# Editing a minibinder against flagellar protein FliT

The target was flagellar protein FliT from a Solirubrobacterales bacterium.

Target sequence: MSSAEHGTQQAQTAPYEALARMIERELELTCTRDYEALESLKAEREALIASLPATPPASARAALQRAALMNKRVEIEILRVREALLLDAANVERVGRMARGYSPPRQERRHVEASA

Starting binder sequence: SNVKAIFKLIIYYYRTRGSAFGKDPPFLSEEKIEEAEEVLEEIESIDDEEEVSEIVVEALRRLGE

A model of the two together, with the target as the first chain:
């Protein structure tokens, strides 16, 4: 086994390892809700994916499996964020319908109780 | 606002999901992606967080169909 073959395999797998690390970073940023940092990574992710060959080499299989797993975790977290937003909206609508013989739409708490 | 950033992120992932790994179709049709981008442009100029939130929630409900 030659040093040139090791260097060639490393060059072939390096972009896929970089992809896996980028998706891992996306997962971290999603979990900490750093959406502006995620937006900044968008161009880098698109450029990296565009640079990949259509058929990945067999030596990239482990990196691709890890990247796919991490991407699934990011997708699940994004779906959770979406569902939380939709649940909050539904909860606001439900509370508005639950008046109990009195209407507390102007709750006294804010600073505009009787003066609104 | 946080809601604007969250919507941008969701649309980004809906757009790119299929292309990253070659096999999955996009979550959104091209027509729905264009609609989502129009919503992003609309909310950028709105400062009222409740108004932004209402617009984003309605858009997400439509786009999930």
């Amino acid at each position: 086994m030659s040093s040139a073959e090791h260097g060639t395999q490393q060059a072939q797998t390096a972009p896929y390892e970089a992809l896996a690390r980028m998706i891992e970073r996306e997962l971290e940023l999603t979990c900490t809700r750093d959406y502006e940092a995620l937006e900044s990574l968008k161009a880098e992710r698109e450029a990296l994916i565009a640079s990949l060959p259509a058929t990945p080499p067999a030596s990239a299989r482990a990196a691709l499996q890890r990247a796919a797993l991490m991407n699934k975790r990011v997708e699940i977290e994004i779906l959770r964020v979406r569902e939380a937003l939709l649940l909050d909206a539904a909860n606001v609508e439900r509370v508005g319908r639950m008046a109990r013989g009195y209407s507390p739409p102007r709750q006294e708490r804010r600073h505009v109780e009787a003066s609104a | 606002s946080n809601v604007k950033a969250i919507f941008k992120l969701i649309i980004y992932y809906y757009r790119t999901r299929g292309s990253a790994f070659g096999k999955d179709p996009p979550f959104l049709s091209e027509e729905k992606i264009e609609e989502a981008e129009e919503v992003l442009e609309e909310i950028e100029s709105i400062d009222d967080e409740e108004e932004v939130s209402e617009i984003v929630v309605e858009a997400l409900r439509r786009l999930g169909e």

All structures and changes in binding described here were computed, not measured.

## 1. Y12H and V57Y

Introduced into the starting binder, Y12H in helix 1 and V57Y in helix 3 compromised the predicted affinity. One edit put a smaller, more polar ring in place of tyrosine, while the other replaced a compact valine with a bulky aromatic. Neither binder could be placed reliably on the target, so contacts could not explain the loss. The starting sequence remained the template, the best design so far and the basis for the next edit.

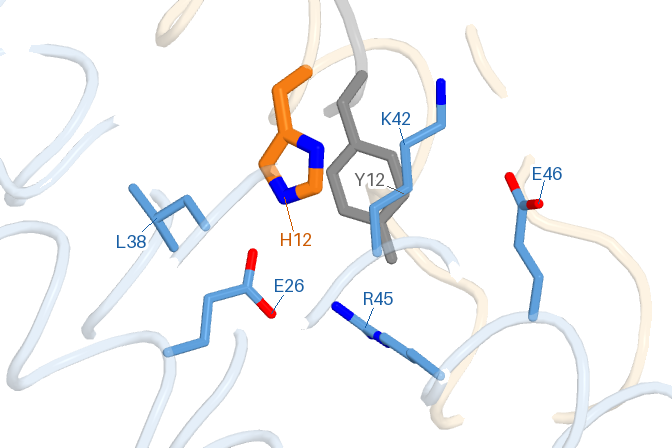
Y12H, with the old side chain in gray, the new one in orange, and target E26, L38, K42, R45 and E46 in blue. Each close-up shows one of several predicted models, with close polar atoms joined by dashes; a bond that most other predictions lack is treated as absent in the text.

## 2. V57M

The edit under evaluation was V57M, and the result was a looser predicted binder than the template. Methionine kept this helix 3 position hydrophobic but made it longer and more flexible. With the binding geometry still uncertain, the cause was unclear, and V57 stayed.

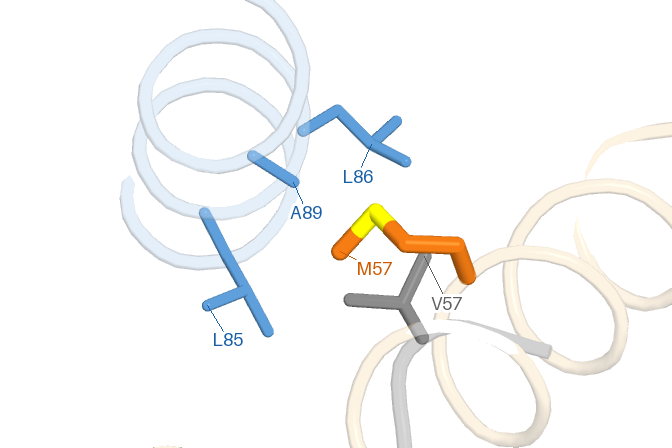
V57M with target L85, L86 and A89.

## 3. Y12F

The reading on Y12F was a probable loss in modelled affinity. Phenylalanine preserved the ring and removed only the hydroxyl. That suggested a useful role for the polar tip of binder Y12, although neither model was dependable enough to identify a partner. The edit was dropped.

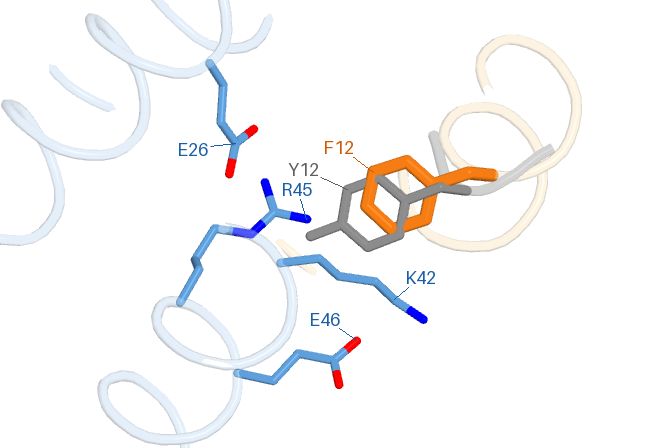
Y12F with target E26, K42, R45 and E46.

## 4. T16H

The binder was changed by T16H, with no net effect on predicted binding. Exchanging a small hydroxyl-bearing side chain for an imidazole ring in helix 1 left the binder's placement unresolved. The template kept T16.

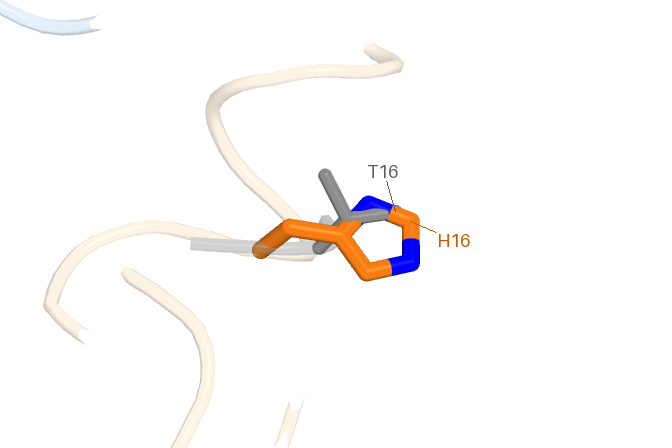
T16H, with the old binder laid onto the new pose and no target residue near enough to draw.

## 5. I10Y

When I10Y was made, the computed affinity slipped. A branched aliphatic residue in helix 1 became a larger ring with a polar end. The bulk may have been hard to accommodate, but there were no trustworthy contacts to confirm this. I10 was retained.

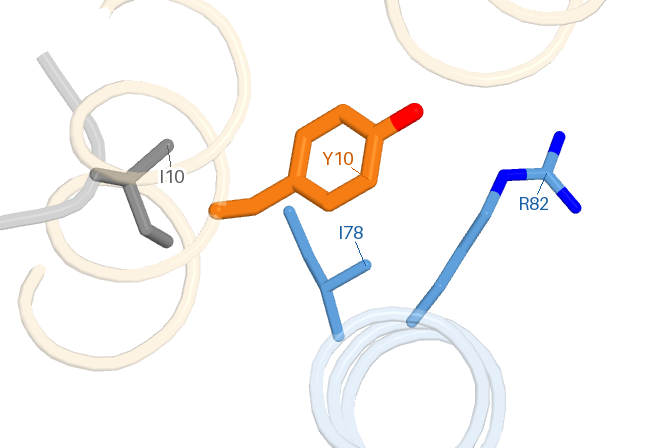
I10Y with target I78 and R82.

## 6. L9I and Y13D

Set against the template, L9I with Y13D came out about equivalent in predicted binding. Both edits lay in helix 1: the first moved a side-chain branch, and the second replaced a large aromatic with a short acid. The complex remained poorly defined, and neither edit was adopted. A tie like this could have meant two harmless edits or two opposing effects.

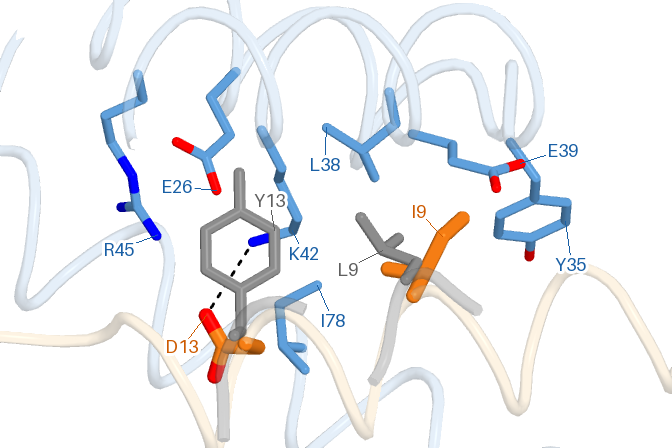
L9I and Y13D with target E26, Y35, L38, E39, K42, R45 and I78.

## 7. A20G

Placed in the loop after binder helix 1, A20G conserved the predicted affinity. Glycine removed a methyl group and allowed more backbone freedom, but no clear binding arrangement emerged. The template was unchanged.

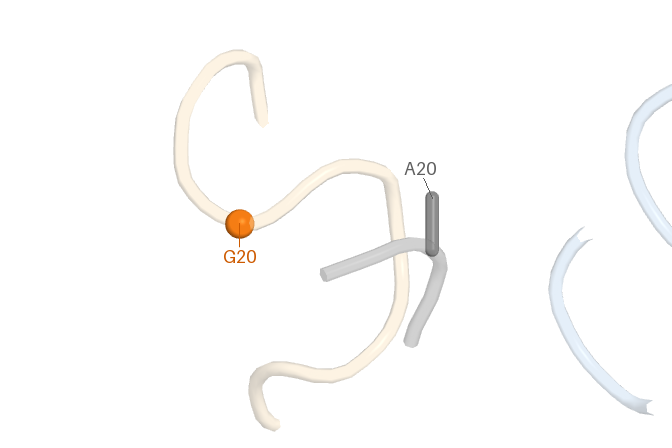
A20G, with the old binder superimposed on the new pose and no target residue within drawing range.

## 8. L9I

This time L9I was evaluated alone, and the design was predicted to bind more tightly than the template. It also acquired a well-defined position on the target, with binder I9 resting against target L38, E39 and I78. Isoleucine's branch, closer to the backbone than leucine's, presumably suited this largely hydrophobic patch.

The design became the template. It also clarified design 6, which differed only by Y13D: the aspartate had evidently cancelled the benefit of L9I.

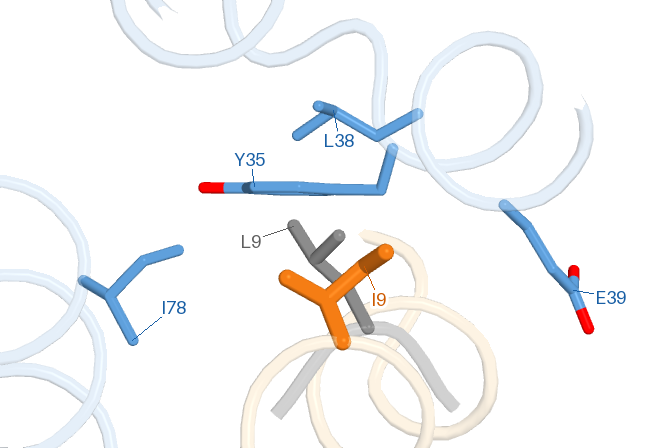
L9I with target Y35, L38, E39 and I78.

## 9. V3I and Y12E

For V3I with Y12E, the prediction was a likely loss in affinity. In the template, V3 had no consistent partner, whereas Y12 lay against target K42, R45 and E46. After the edits, the binder's placement became uncertain again. Glutamate might have seemed a match for the two basic residues, but it sacrificed the ring's broad surface and risked repulsion from target E46. Y12E was therefore the likelier cause, though it was not isolated. Both edits were discarded.

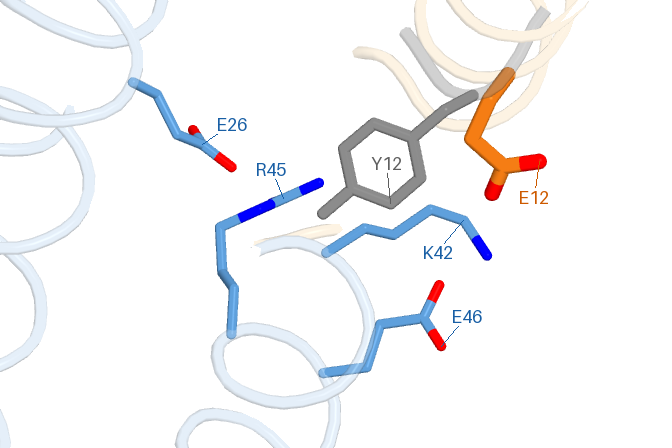
Y12E with target E26, K42, R45 and E46.

## 10. T16V

The binder received T16V, and an enhancement of predicted binding followed. T16 had made no lasting contact, while V16 just grazed target R45 and E46. Valine offered almost the same shape with a methyl in place of the hydroxyl, perhaps a better match for the carbon portions of those side chains. Such light contact explained the gain only partly. T16V joined the template.

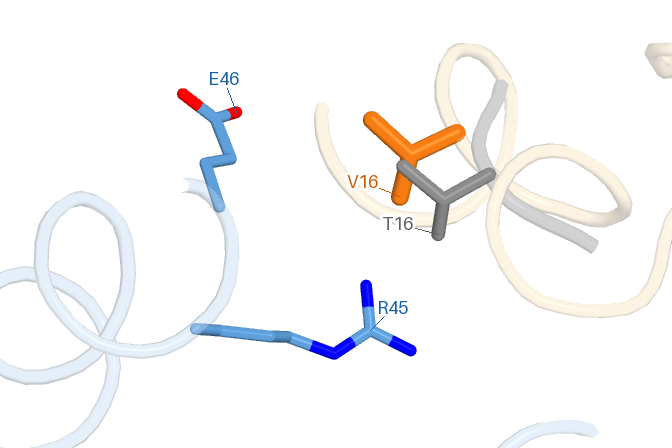
T16V with target R45 and E46.

## 11. Y13F and F21M

With Y13F and F21M in place, the modelled affinity fell. Binder Y13 had hydrogen-bonded to target E26 while packing against E26, V74 and I78; F13 kept only the two hydrophobic partners. In the binder's loop, F21 had covered target A67, A68 and N71, but M21 reached only A68.

Elsewhere, binder Y14 lost a hydrogen bond to target R82, and binder A20 left target I49. Relief of a like-charge approach between binder D24 and target E75 apparently did not compensate. Neither edit could be blamed alone, and neither was kept.

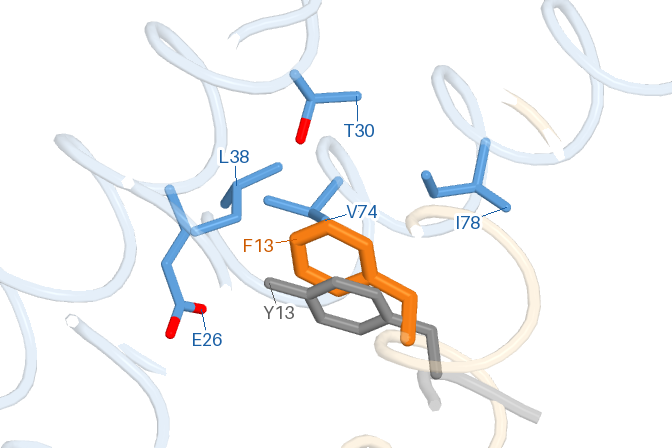
Y13F with target E26, T30, L38, V74 and I78.

## 12. A5R and I6L

Introduced together into helix 1, A5R and I6L greatly improved the predicted affinity. Binder I6 had leaned on target Y35, whereas L6 nestled among target R33, V81, A84 and L85. Binder A5 had only brushed target Y35, and R5 made similarly faint contact with R33 and Y35.

The whole binder shifted. Its N2 gained a hydrogen bond to target D88, and its V3 met target L85 and D88. In exchange, binder Y13 and Y14 lost their hydrogen bonds to target E26 and R82, and binder A20 parted from target I49. Better hydrophobic seating of the start of helix 1 plausibly outweighed those losses, although the credit could not be divided between the edits. Both were carried forward.

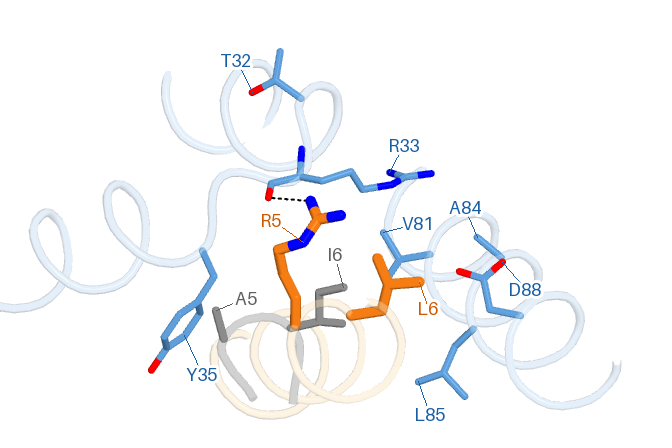
I6L and A5R with target T32, R33, Y35, V81, A84, L85 and D88.

## 13. N2F

Next to be evaluated was N2F, which gave a far looser predicted binder than the template. The amide of binder N2 had hydrogen-bonded to target D88; F2 still touched that acid but could offer no such bond. Binder V3 also lost target A89, and binder F7 lost target L85. The polar link seemed to help hold this end of the helix in place, and N2 stayed.

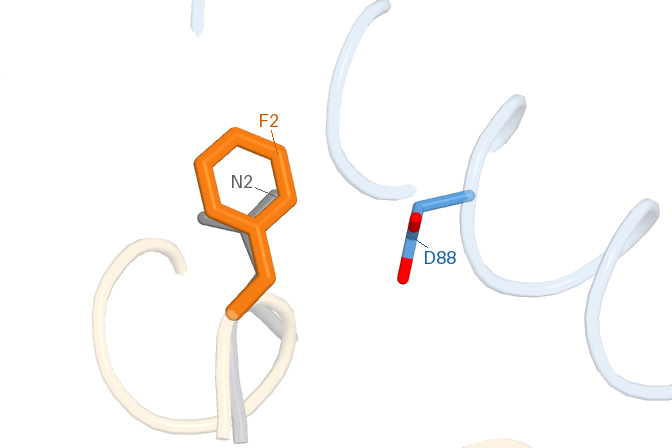
N2F with target D88.

## 14. V3I and S53A

The assessment of V3I with S53A was a probable gain in computed affinity. Binder I3 kept valine's partners, target L85, D88 and A89, while offering an extra carbon. In helix 3, S53 had touched target A89, and A53 reached both A89 and V92. Binder R5 also settled against target R33.

Both edits presented more nonpolar character to a mostly hydrophobic stretch of target helix, which may have accounted for their joint benefit. Both entered the template. The presence of V3I here added to the suspicion of Y12E in design 9.

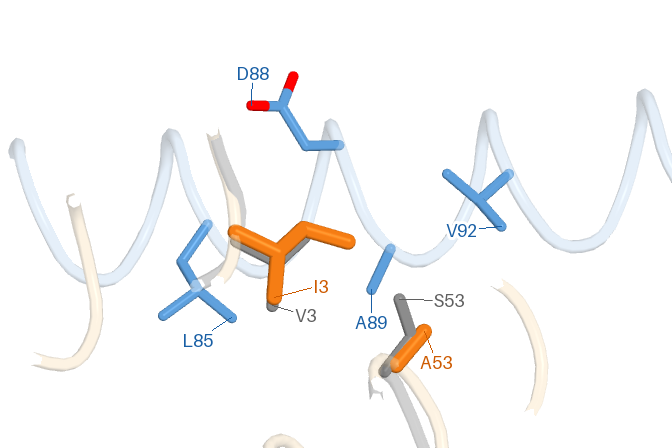
V3I and S53A with target L85, D88, A89 and V92.

## 15. L6A

The binder was altered by L6A, and no net change in predicted binding followed. L6 had contacted target R33, V81, A84 and L85, while A6 retained only L85. The contacts did not explain why this cost so little, and the result cautioned against crediting design 12 to leucine's packing alone. The template kept L6.

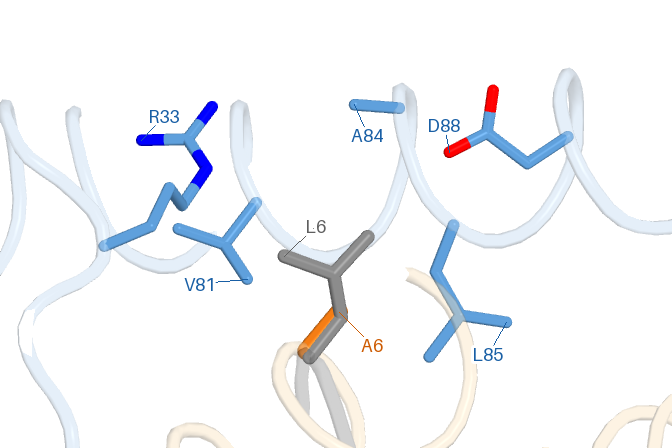
L6A with target R33, V81, A84, L85 and D88.

## 16. Y13R and A59S

When Y13R and A59S were made, the expected affinity was preserved. In this template, Y13 hydrogen-bonded to target T30 and the backbone of E26, and lay against E26, T30, L38, V74 and I78. Binder R13 still packed against target V74 and I78, formed salt bridges with E26 and E75, and hydrogen-bonded to N71. However, it also approached the positive charge of target R45, so gains and penalties may have balanced.

Binder position 59, in helix 3, had no stable target contact with either residue. Elsewhere, binder I3 gained target V92, binder Y12 traded target E39 for E26, and binder R5 lost its packing against target R33. Neither edit was adopted.

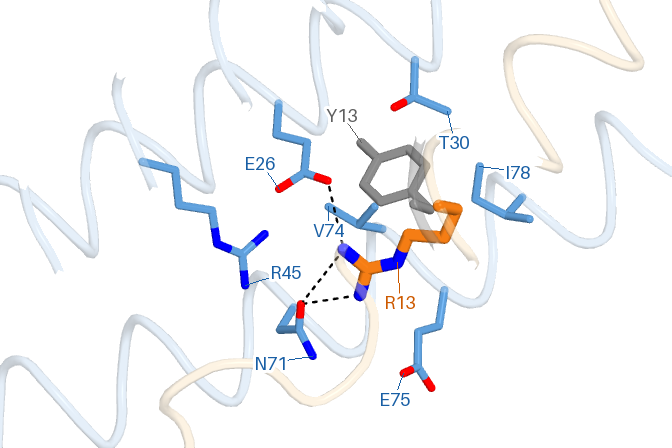
Y13R with target E26, T30, R45, N71, V74, E75 and I78.

## 17. K8R and I10L

Compared with the template, K8R with I10L was far worse in predicted binding. Binder K8 had rested on target Y35, but R8 found no steady partner. L10 touched target V81 and R82, just as I10 had.

The effects spread further: binder R5 and I9 lost packing against target R33 and L38, and binder Y12 lost a hydrogen bond to target E26. New contacts from binder I3, R17 and L60 to target V92, I78 and L86, respectively, did not make up for this. Two chemically conservative edits had apparently disturbed the seating of helix 1, and both were dropped.

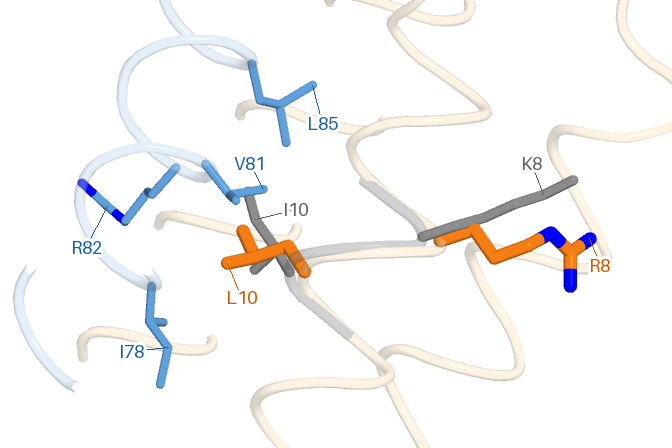
I10L and K8R with target I78, V81, R82 and L85, the old binder overlaid on the new pose.

## 18. N2I and A53K

Built into the binder, N2I and A53K severely compromised the modelled affinity. I2 gave up asparagine's hydrogen bond to target D88 and made no regular contact. Binder K53 formed a salt bridge with that same acid, replacing alanine's packing against target A89 and V92.

Binder V57 gained target A89, and the backbone of binder L60 hydrogen-bonded to target R82, but binder I3 lost target L85, D88 and A89. As in design 13, removing N2 coincided with lost packing next door, although K53 may have shared the blame. The template stood.

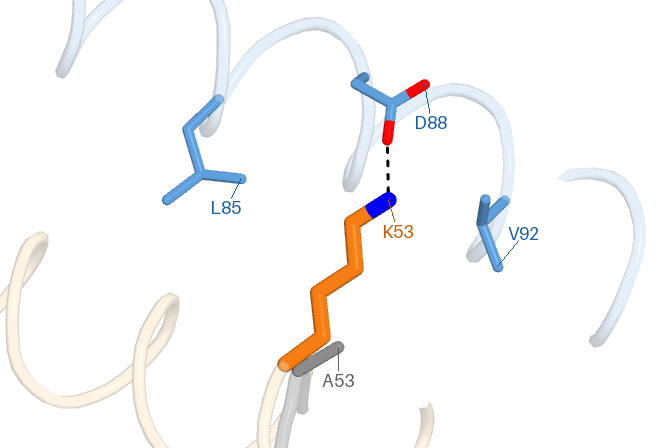
A53K with target L85, D88 and V92, the old binder overlaid on the new pose.

## 19. R17N

The edit evaluated here was R17N, and it gave a tighter predicted binder than the template. R17, in helix 1, had formed a salt bridge with target E26, hydrogen-bonded to N71 and touched V74, but it also sat near positively charged target R45. N17 kept only the bond to N71.

Binder Y12 and Y13 gained packing against target E26 and E75, while binder R5, F7 and I9 lost packing against target R33, L85 and V81. Removing the repulsion, and perhaps making room for the tyrosines, appeared to be worth more than the salt bridge. The edit was kept.

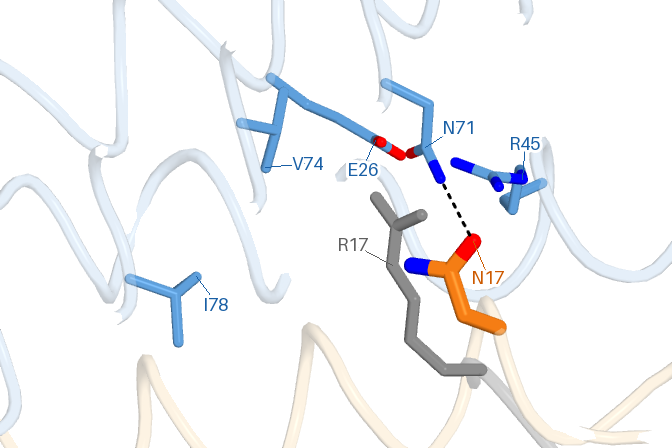
R17N with target E26, R45, N71, V74 and I78.

## The resulting binder

Design 19 was the best overall, with far better predicted binding than the start and a confidently modelled interface. It carried V3I, A5R, I6L, L9I, T16V, R17N and S53A.

Final binder sequence: SNIKRLFKIIIYYYRVNGSAFGKDPPFLSEEKIEEAEEVLEEIESIDDEEEVAEIVVEALRRLGE

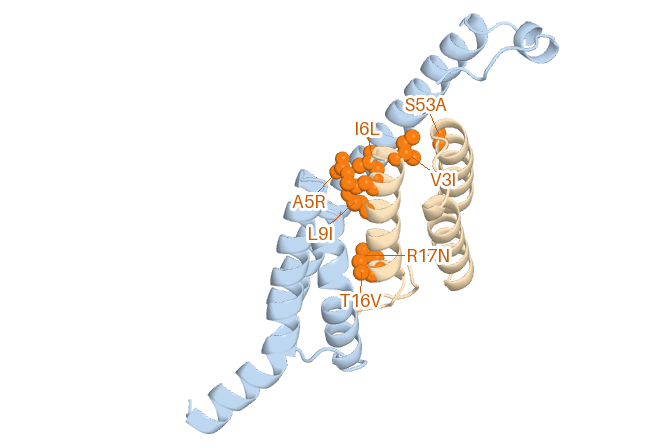
The whole final complex, with the target in pale blue, the binder in pale orange, and side chains that differ from the start as orange spheres.

## What FliT wants from a binder

The predictions favored an interface carried by binder helix 1, with an aliphatic core: I3 against target L85 and A89, I9 against Y35 and L38, and I10 against V81 and R82. Shape mattered at position 9, where isoleucine beat leucine, while position 6 accepted leucine or alanine. Helix 3 added A53, V56, V57 and L60 along target L85, L86 and A89, plus a salt bridge from binder E50 to target R100.

Around that core, the models favored neutral hydrogen-bonding side chains: binder N2 for target D88, binder Y12 for target E26, and binder N17 for target N71. They preferred valine to threonine at position 16. Position 13 seemed to need a large side chain with a polar tip, such as tyrosine or arginine, able to reach target V74 and I78.

The predictions argued against hydrophobic replacements for binder N2, removal of the Y12 hydroxyl, aspartate at 13, tyrosine at 10, methionine at 57, and arginine at 17 beside target R45. Y12E, A53K and the pair K8R with I10L also looked worth avoiding, though the evidence came only from combined edits.